Reading a nanobody interface, one mutation at a time

The target is the dinitrogenase iron-molybdenum cofactor biosynthesis domain-containing protein, from Bacteria.

Target sequence: MKIAMPIFQDRISPRFDFSPEMWIIEVEGEEVVRKETFSTLNLNPHQRMEQLTFNGVDKLICGGIDRFSARELGGRGIEVIQDVIGEAEVVLDQFVKGTLRPGCRCERRQRRRCGWKRGFLLEKK

Starting nanobody (the binder), numbered sequentially along the chain: EVQLVESGGGLVQAGESLRLSCAASGSLFGVLSMGWYRQPPGKQREGVAAISSSGFLLYAESVKGRFAISKANAKNTVYLQMNSLRPEDTAVYYCKVLKRGGKYWGQGTQVTVSS

Structure prediction before any mutation:
Amino acid sequence: MKIAMPIFQDRISPRFDFSPEMWIIEVEGEEVVRKETFSTLNLNPHQRMEQLTFNGVDKLICGGIDRFSARELGGRGIEVIQDVIGEAEVVLDQFVKGTLRPGCRCERRQRRRCGWKRGFLLEKK
Amino acid sequence: EVQLVESGGGLVQAGESLRLSCAASGSLFGVLSMGWYRQPPGKQREGVAAISSSGFLLYAESVKGRFAISKANAKNTVYLQMNSLRPEDTAVYYCKVLKRGGKYWGQGTQVTVSS
């Protein structure tokens, strides 16, 4: 499975369409088997979507994303996990462990509190 | 709907060049993003090059500077020019419409590069 993460300064970028970097990560089971970094500084939103499609991305983990881009990616068979905030390595760790949720704040000291800011608390198991 | 037929594969020596062609049918050829993928022996398919409907180009890092993708809209054809071929470029090469993540493949054309 391949996932993509728009990156700014080692964090999930607040905006999909303005991130200067994209991580494309290959995951097998609960292990990261490959991580590649691409410059996206000069790509418009359509070109970013073409890059994800070309690289065979299955899921996008991002912060903010406009409704049109999210819909277009869904039409390309790419699942969007949006409204994610935090350090990229923490977000990636939460994803491979199956604990990442939309709206999660994934900080080094607070990574296990994903999803708790929504007024509903979900058991981790 | 688009039908794709690849051609131009063969056996070549390292350092030689080869040009692959993908003939596409359908009235929407000019608006489609097209790509070349390859499957090396015993490995999964991997992206090689893509060209969007607007002419935006994508290349795998391993082929940048050696391969060039282009379109001839008047002929409904996508080309892959492969220069400075290496034995690791040996694979079945597939043409593909990029939309929807990849159900629409051609039959493939074999490229074999001997040392």
């Amino acid at each position: 499975m391949k996932i993509a993460m728009p990156i700014f300064q080692d964090r999930i970028s607040p905006r999909f369409d303005f991130s200067p970097e994209m991580w494309i990560i290959e995951v097998e089971g609960e292990e990261v088997v490959r991580k590649e970094t691409f410059s996206t500084l000069n790509l418009n939103p359509h070109q970013r979507m073409e890059q994800l499609t070309f690289n065979g991305v299955d899921k996008l983990i991002c912060g903010g994303i406009d409704r049109f881009s999210a819909r277009e990616l869904g039409g390309r068979g790419i699942e969007v996990i949006q409204d994610v905030i935090g350090e990229a390595e923490v977000v990636l760790d939460q994803f491979v462990k199956g604990t990442l949720r939309p709206g999660c704040r994934c900080e080094r000291r607070q990574r296990r509190r994903c999803g708790w800011k929504r007024g509903f608390l979900l058991e981790k198991k | 709907e688009v039908q794709l037929v690849e051609s131009g594969g063969g056996l070549v020596q390292a350092g030689e060049s080869l040009r692959l062609s993908c003939a596409a049918s359908g009235s929407l050829f000019g608006v489609l993003s097209m790509g070349w993928y390859r499957q090396p022996p015993g490995k999964q398919r991997e992206g090689v090059a893509a060209i969007s409907s607007s002419g935006f180009l994508l290349y795998a890092e391993s082929v940048k500077g050696r391969f060039a993708i282009s379109k001839a809209n008047a002929k409904n054809t996508v080309y892959l020019q492969m220069n400075s071929l290496r034995p690791e470029d040996t694979a079945v090469y597939y043409c593909k419409v990029l939309k929807r993540g990849g159900k629409y493949w051609g039959q493939g054309t074999q490229v074999t590069v001997s040392s």

Structures and outcomes here are all computed from modelled interfaces; none is measured by experiment.

1. I wonder if you could help me understand the effect of R100P/G101N on how well the binder recognises the target. Recognition is predicted to suffer, so the baseline stays as the starting design. Both residues sit in CDR3. In the baseline, R100 makes only slight contact with the target's G75, and G101 has no lasting contact at all. After the change, the model cannot place P100 or N101 with confidence. Proline is rigid, which may suit this loop poorly, but the two mutations come together and the contacts do not say which one matters.

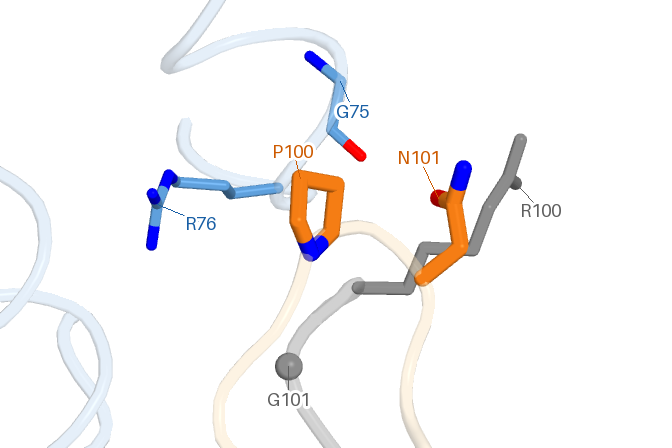
Close-up of R100P/G101N near the target's G75 and R76, with the old side chains gray, the new ones orange and the target's residues blue. These views use one predicted model apiece and draw its polar contacts as dashes; the text follows the consensus of the predictions, so the two can differ.

2. Is this binder improved by A50G? It appears not; binding is predicted to worsen, and the baseline is unchanged. A50 is in CDR2, where its small methyl group rests against the aromatic ring of the target's F54. Glycine has no side chain to offer, and the model gives no reliable placement for it. The likely reason is the loss of that small nonpolar contact.

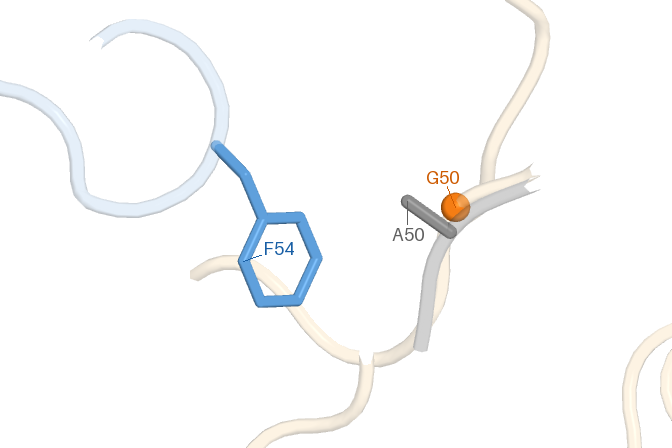
Close-up of A50G beside the target's F54.

3. Gain, loss or no change from F56G? A predicted loss, and the baseline stays put. F56, also in CDR2, lays its aromatic ring against the target's L43 and Q47. Glycine takes the whole ring away, and its own position is uncertain in the model. The inference is simple: this spot draws on a large side chain, and glycine leaves nothing to cover those two target residues.

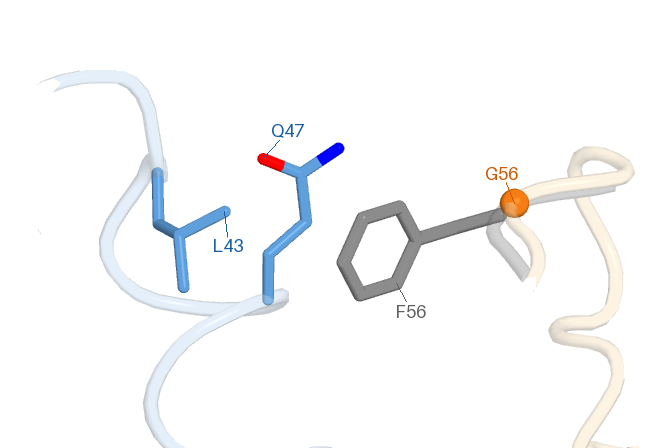
Close-up of F56G, laid onto the earlier design's pose, with the target's L43 and Q47.

4. Does the S54D/F56Y variant enhance binding of the binder to the target? Yes, it is predicted to enhance binding by a wide margin, and both mutations enter the baseline. Both positions are in CDR2. S54 has no lasting contact beforehand, whereas D54 hydrogen-bonds to the target's Q47. Y56 keeps the contacts F56 had with L43 and Q47 and adds a hydrogen bond to Q51. Nearby, the binder's S52 now rests against the target's E50. Added polar groups facing a polar stretch of the target probably help, though the pair is tried together and the credit cannot be divided.

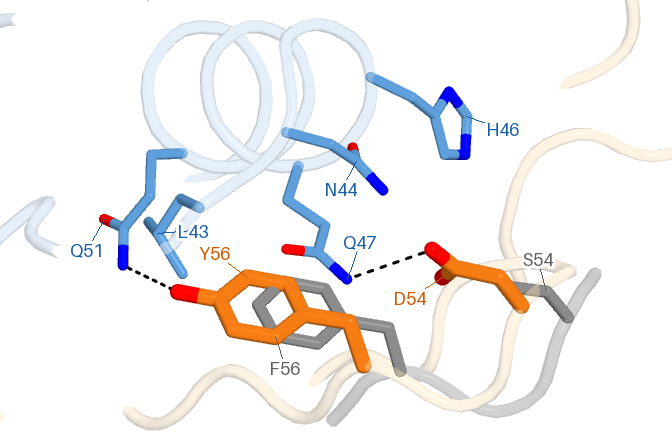
Close-up of S54D/F56Y with the target's L43, N44, H46, Q47 and Q51.

5. I wonder if you could help me understand the effect of L32Y on how well the binder recognises the target. Recognition is predicted to suffer, and the baseline keeps L32. This CDR1 leucine sits against the target's H46, but Y32 finds no lasting partner. R100 does gain contact with the target's G75. Against that, S52 loses its contact with E50, and Y56 loses its hydrogen bond to Q51. Perhaps the bulkier aromatic side chain fits less easily here and unsettles its neighbours.

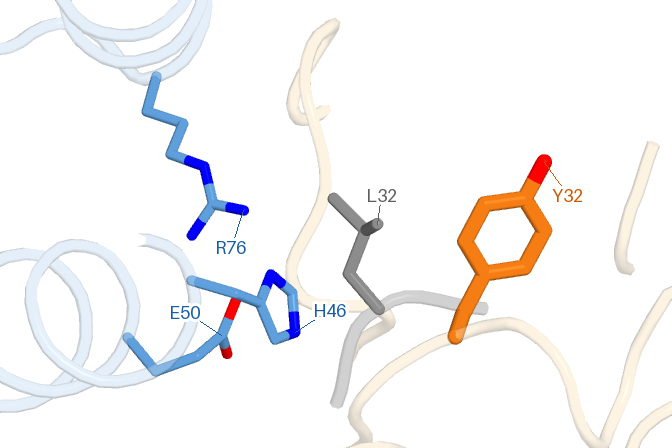
Close-up of L32Y with the target's H46, E50 and R76.

6. Is this binder improved by S33Q? It appears so: binding is predicted to improve, and S33Q joins the baseline. S33, in CDR1, has a single hydrogen bond to the target's E50. Q33 keeps a hydrogen bond to E50, adds one to that residue's backbone, and also touches T53. Other contacts shift too. Y37 now hydrogen-bonds to the backbone of the target's F54, D54 trades Q47 for H46, and Y56 gives up L43 but gains E50. A longer side chain that is still polar plausibly reaches more of the target.

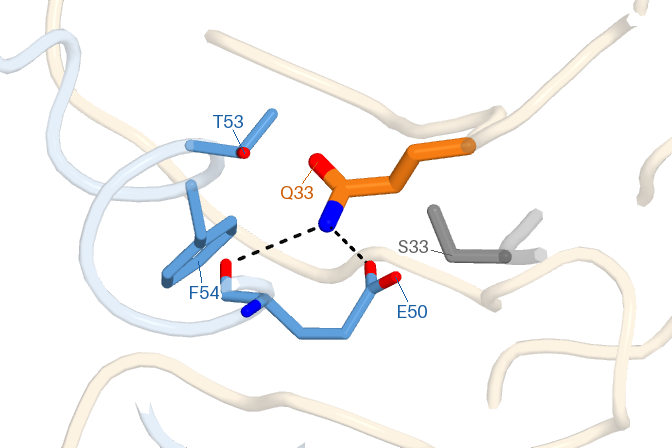
Close-up of S33Q with the target's E50, T53 and F54.

7. Gain, loss or no change from L58I? A predicted gain, and I58 is carried forward. Position 58 lies in CDR2, and the leucine there sits against the target's E50, Q51 and F54. Isoleucine touches exactly the same three residues. Both side chains are nonpolar and equal in size, differing only in where they branch, so a slightly better fit is possible. The listed contacts themselves do not explain the improvement.

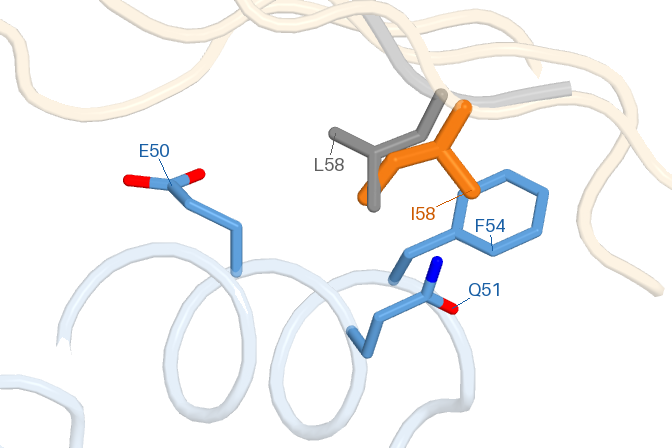
Close-up of L58I with the target's E50, Q51 and F54.

8. Does the R100F variant enhance binding of the binder to the target? No, it is predicted to reduce binding severely, and the baseline keeps R100. In the current model this CDR3 arginine forms a salt bridge with the target's E72 and lies against G75. F100 still touches G75 and adds R76, but it has no charge to pair with E72. Contacts also vanish elsewhere: L32 with R76, Q33 with T53, and D54 with H46. Losing the charge pairing is the likeliest reason.

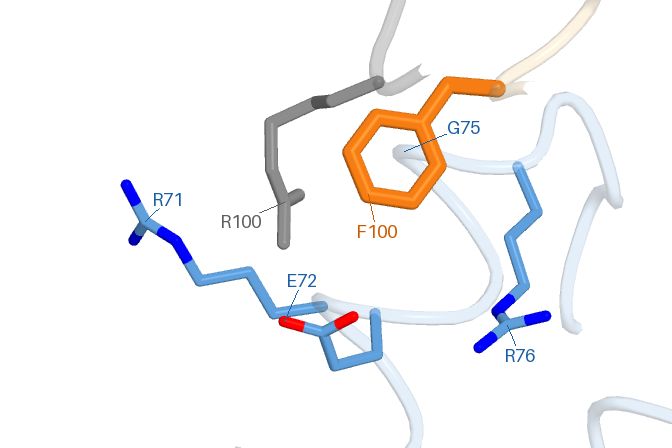
Close-up of R100F with the target's R71, E72, G75 and R76.

9. I wonder if you could help me understand the effect of S52T on how well the binder recognises the target. Recognition is predicted to suffer badly, and S52 stays in the baseline. This CDR2 serine rests against the target's E50, and so does the threonine that replaces it. The losses appear in CDR3 instead, where L98 leaves the target's R76 and the backbone hydrogen bond between G101 and G75 disappears. Threonine is only slightly larger than serine, and the contacts do not show why so small a change would carry that far.

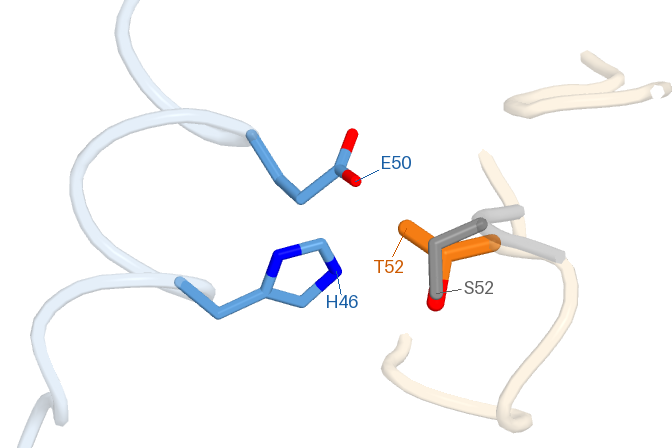
Close-up of S52T with the target's H46 and E50.

10. Is this binder improved by Q33T? It appears not; binding is predicted to worsen greatly, and Q33 remains. T33 keeps a hydrogen bond to the target's E50, but the one to E50's backbone is gone, along with the contact with T53. Threonine is polar like glutamine but shorter, so reach is the probable shortfall in this part of CDR1.

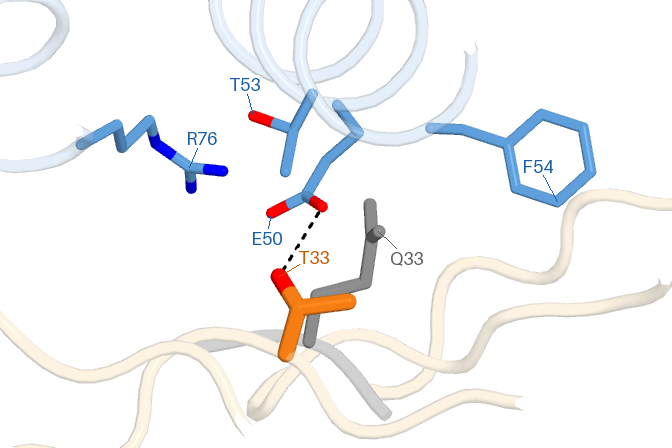
Close-up of Q33T with the target's E50, T53, F54 and R76.

11. Gain, loss or no change from A50Y/R100K? A large predicted loss, and neither mutation is kept. In the baseline, A50 in CDR2 touches the target's F54, while R100 in CDR3 pairs with E72 and lies against G75. The model places neither Y50 nor K100 with confidence. Tyrosine is far bulkier than alanine and may crowd the space beside F54. Lysine keeps the positive charge, yet no salt bridge appears. The two changes arrive together, so their shares of the loss cannot be separated.

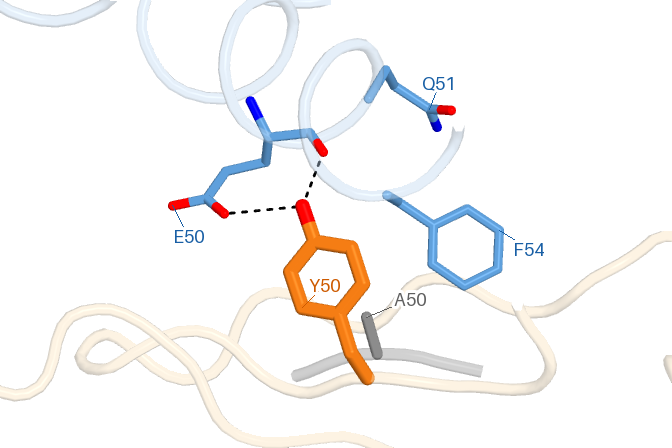
Close-up of A50Y from the A50Y/R100K variant, with the target's E50, Q51 and F54.

12. Does the Q33Y variant enhance binding of the binder to the target? No, it is predicted to reduce binding greatly, and the baseline still has Q33. Y33 touches the target's T53 and F54, but both hydrogen bonds to E50 are lost. So are the contact between L32 and the target's R76 and the backbone hydrogen bond between G101 and G75. Size alone does not seem to be enough at this position; the larger aromatic side chain gives up the polar link to E50.

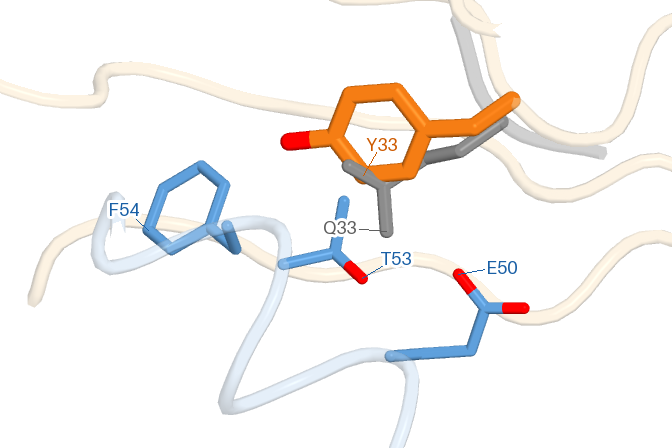
Close-up of Q33Y with the target's E50, T53 and F54.

13. I wonder if you could help me understand the effect of L32F on how well the binder recognises the target. Recognition is predicted to suffer, and L32 stays. In the present baseline, this CDR1 leucine sits against the target's R76. F32 keeps that contact and adds T53. Meanwhile Q33 loses T53, L98 loses R76, and G101 loses its backbone hydrogen bond to G75. As with tyrosine here, a bulky aromatic ring may disturb the residues around it.

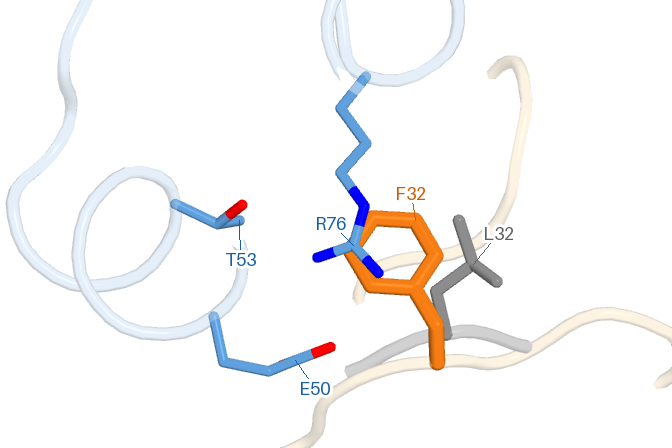
Close-up of L32F with the target's E50, T53 and R76.

14. Is this binder improved by A50P? It appears not; binding is predicted to worsen greatly, and A50 is retained. Alanine's contact with the target's F54 is replaced by a proline that the model cannot place reliably. Proline is nonpolar too, so polarity is not the issue. Its rigid ring may simply not suit this CDR2 strand of contacts.

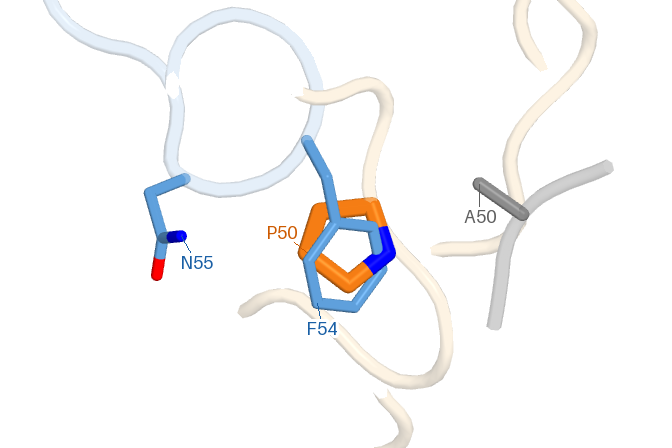
Close-up of A50P, laid onto the earlier design's pose, with the target's F54 and N55.

15. Gain, loss or no change from R100K/G101R? A predicted loss, and CDR3 stays as it is in the baseline. K100 makes only faint contact with the target's G75 and has no salt bridge with E72. R101 finds no lasting contact, and the backbone hydrogen bond from position 101 to G75 is gone. Losing both links may account for the result, but with two mutations at once neither can be singled out.

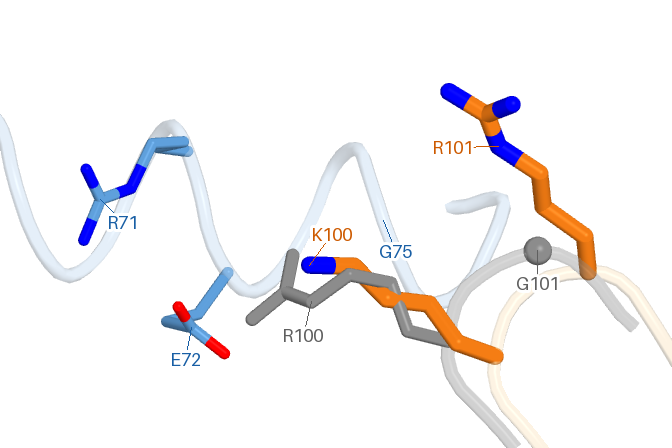
Close-up of R100K/G101R with the target's R71, E72 and G75.

16. Does the L98E variant enhance binding of the binder to the target? No, binding is predicted to be essentially unaltered, and the baseline keeps L98. This CDR3 leucine touches the target's T53 and R76. E98 holds on to T53 but not R76, and the model shows no salt bridge with that arginine despite the opposite charges. Q33 gains contact with F54, which may offset the loss.

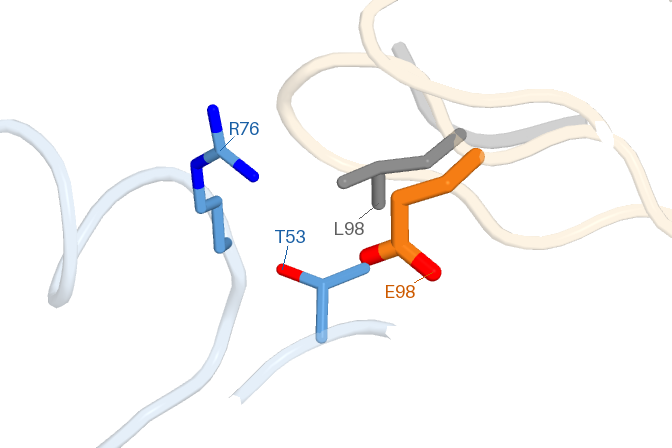
Close-up of L98E with the target's T53 and R76.

The best design overall is therefore the baseline reached with L58I. It carries S33Q/S54D/F56Y/L58I, and its binding is predicted to be far better than that of the starting nanobody.

Final nanobody: EVQLVESGGGLVQAGESLRLSCAASGSLFGVLQMGWYRQPPGKQREGVAAISSDGYLIYAESVKGRFAISKANAKNTVYLQMNSLRPEDTAVYYCKVLKRGGKYWGQGTQVTVSS

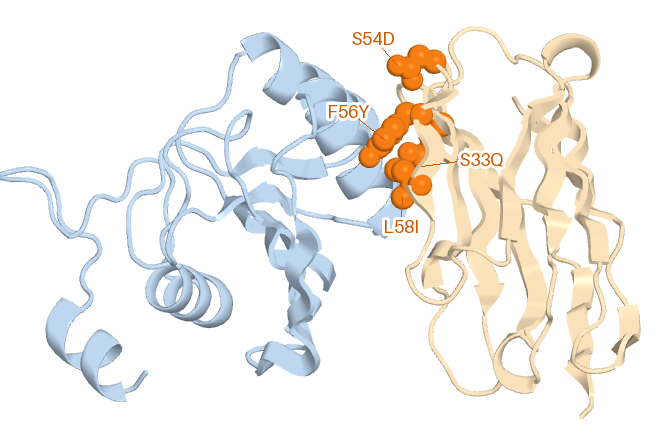
The whole final complex, with the target pale blue, the binder pale orange, and the side chains that differ from the start shown as orange spheres.

What does this target want from a binder? The predictions favor a polar side chain with reach at position 33, where glutamine bonds to the target's E50 and touches T53; serine, threonine and tyrosine all fare worse. At position 56 they favor a large aromatic residue over glycine. Tyrosine there, with aspartate at 54, gives a large gain, though only as a pair. Position 58 suits a nonpolar side chain against E50, Q51 and F54, with isoleucine preferred to leucine.

Other positions seem to reward restraint. Alanine at 50 is favored beside F54: glycine and proline both lose, and tyrosine loses too, though in company with R100K. Serine at 52 is preferred to threonine, for reasons the contacts leave open. Leucine at 32 is preferred to either aromatic tried.

In CDR3, the predictions favor arginine at 100, where it can pair with E72. Phenylalanine costs a great deal, and lysine appears only in losing pairs, so its own effect is unclear. Glycine at 101 is best left alone, with the same caution, since it is never changed by itself. Position 98 looks tolerant, accepting leucine or glutamate about equally. Above all, the predictions warn against giving up the polar links to E50 and E72 in exchange for aromatic bulk.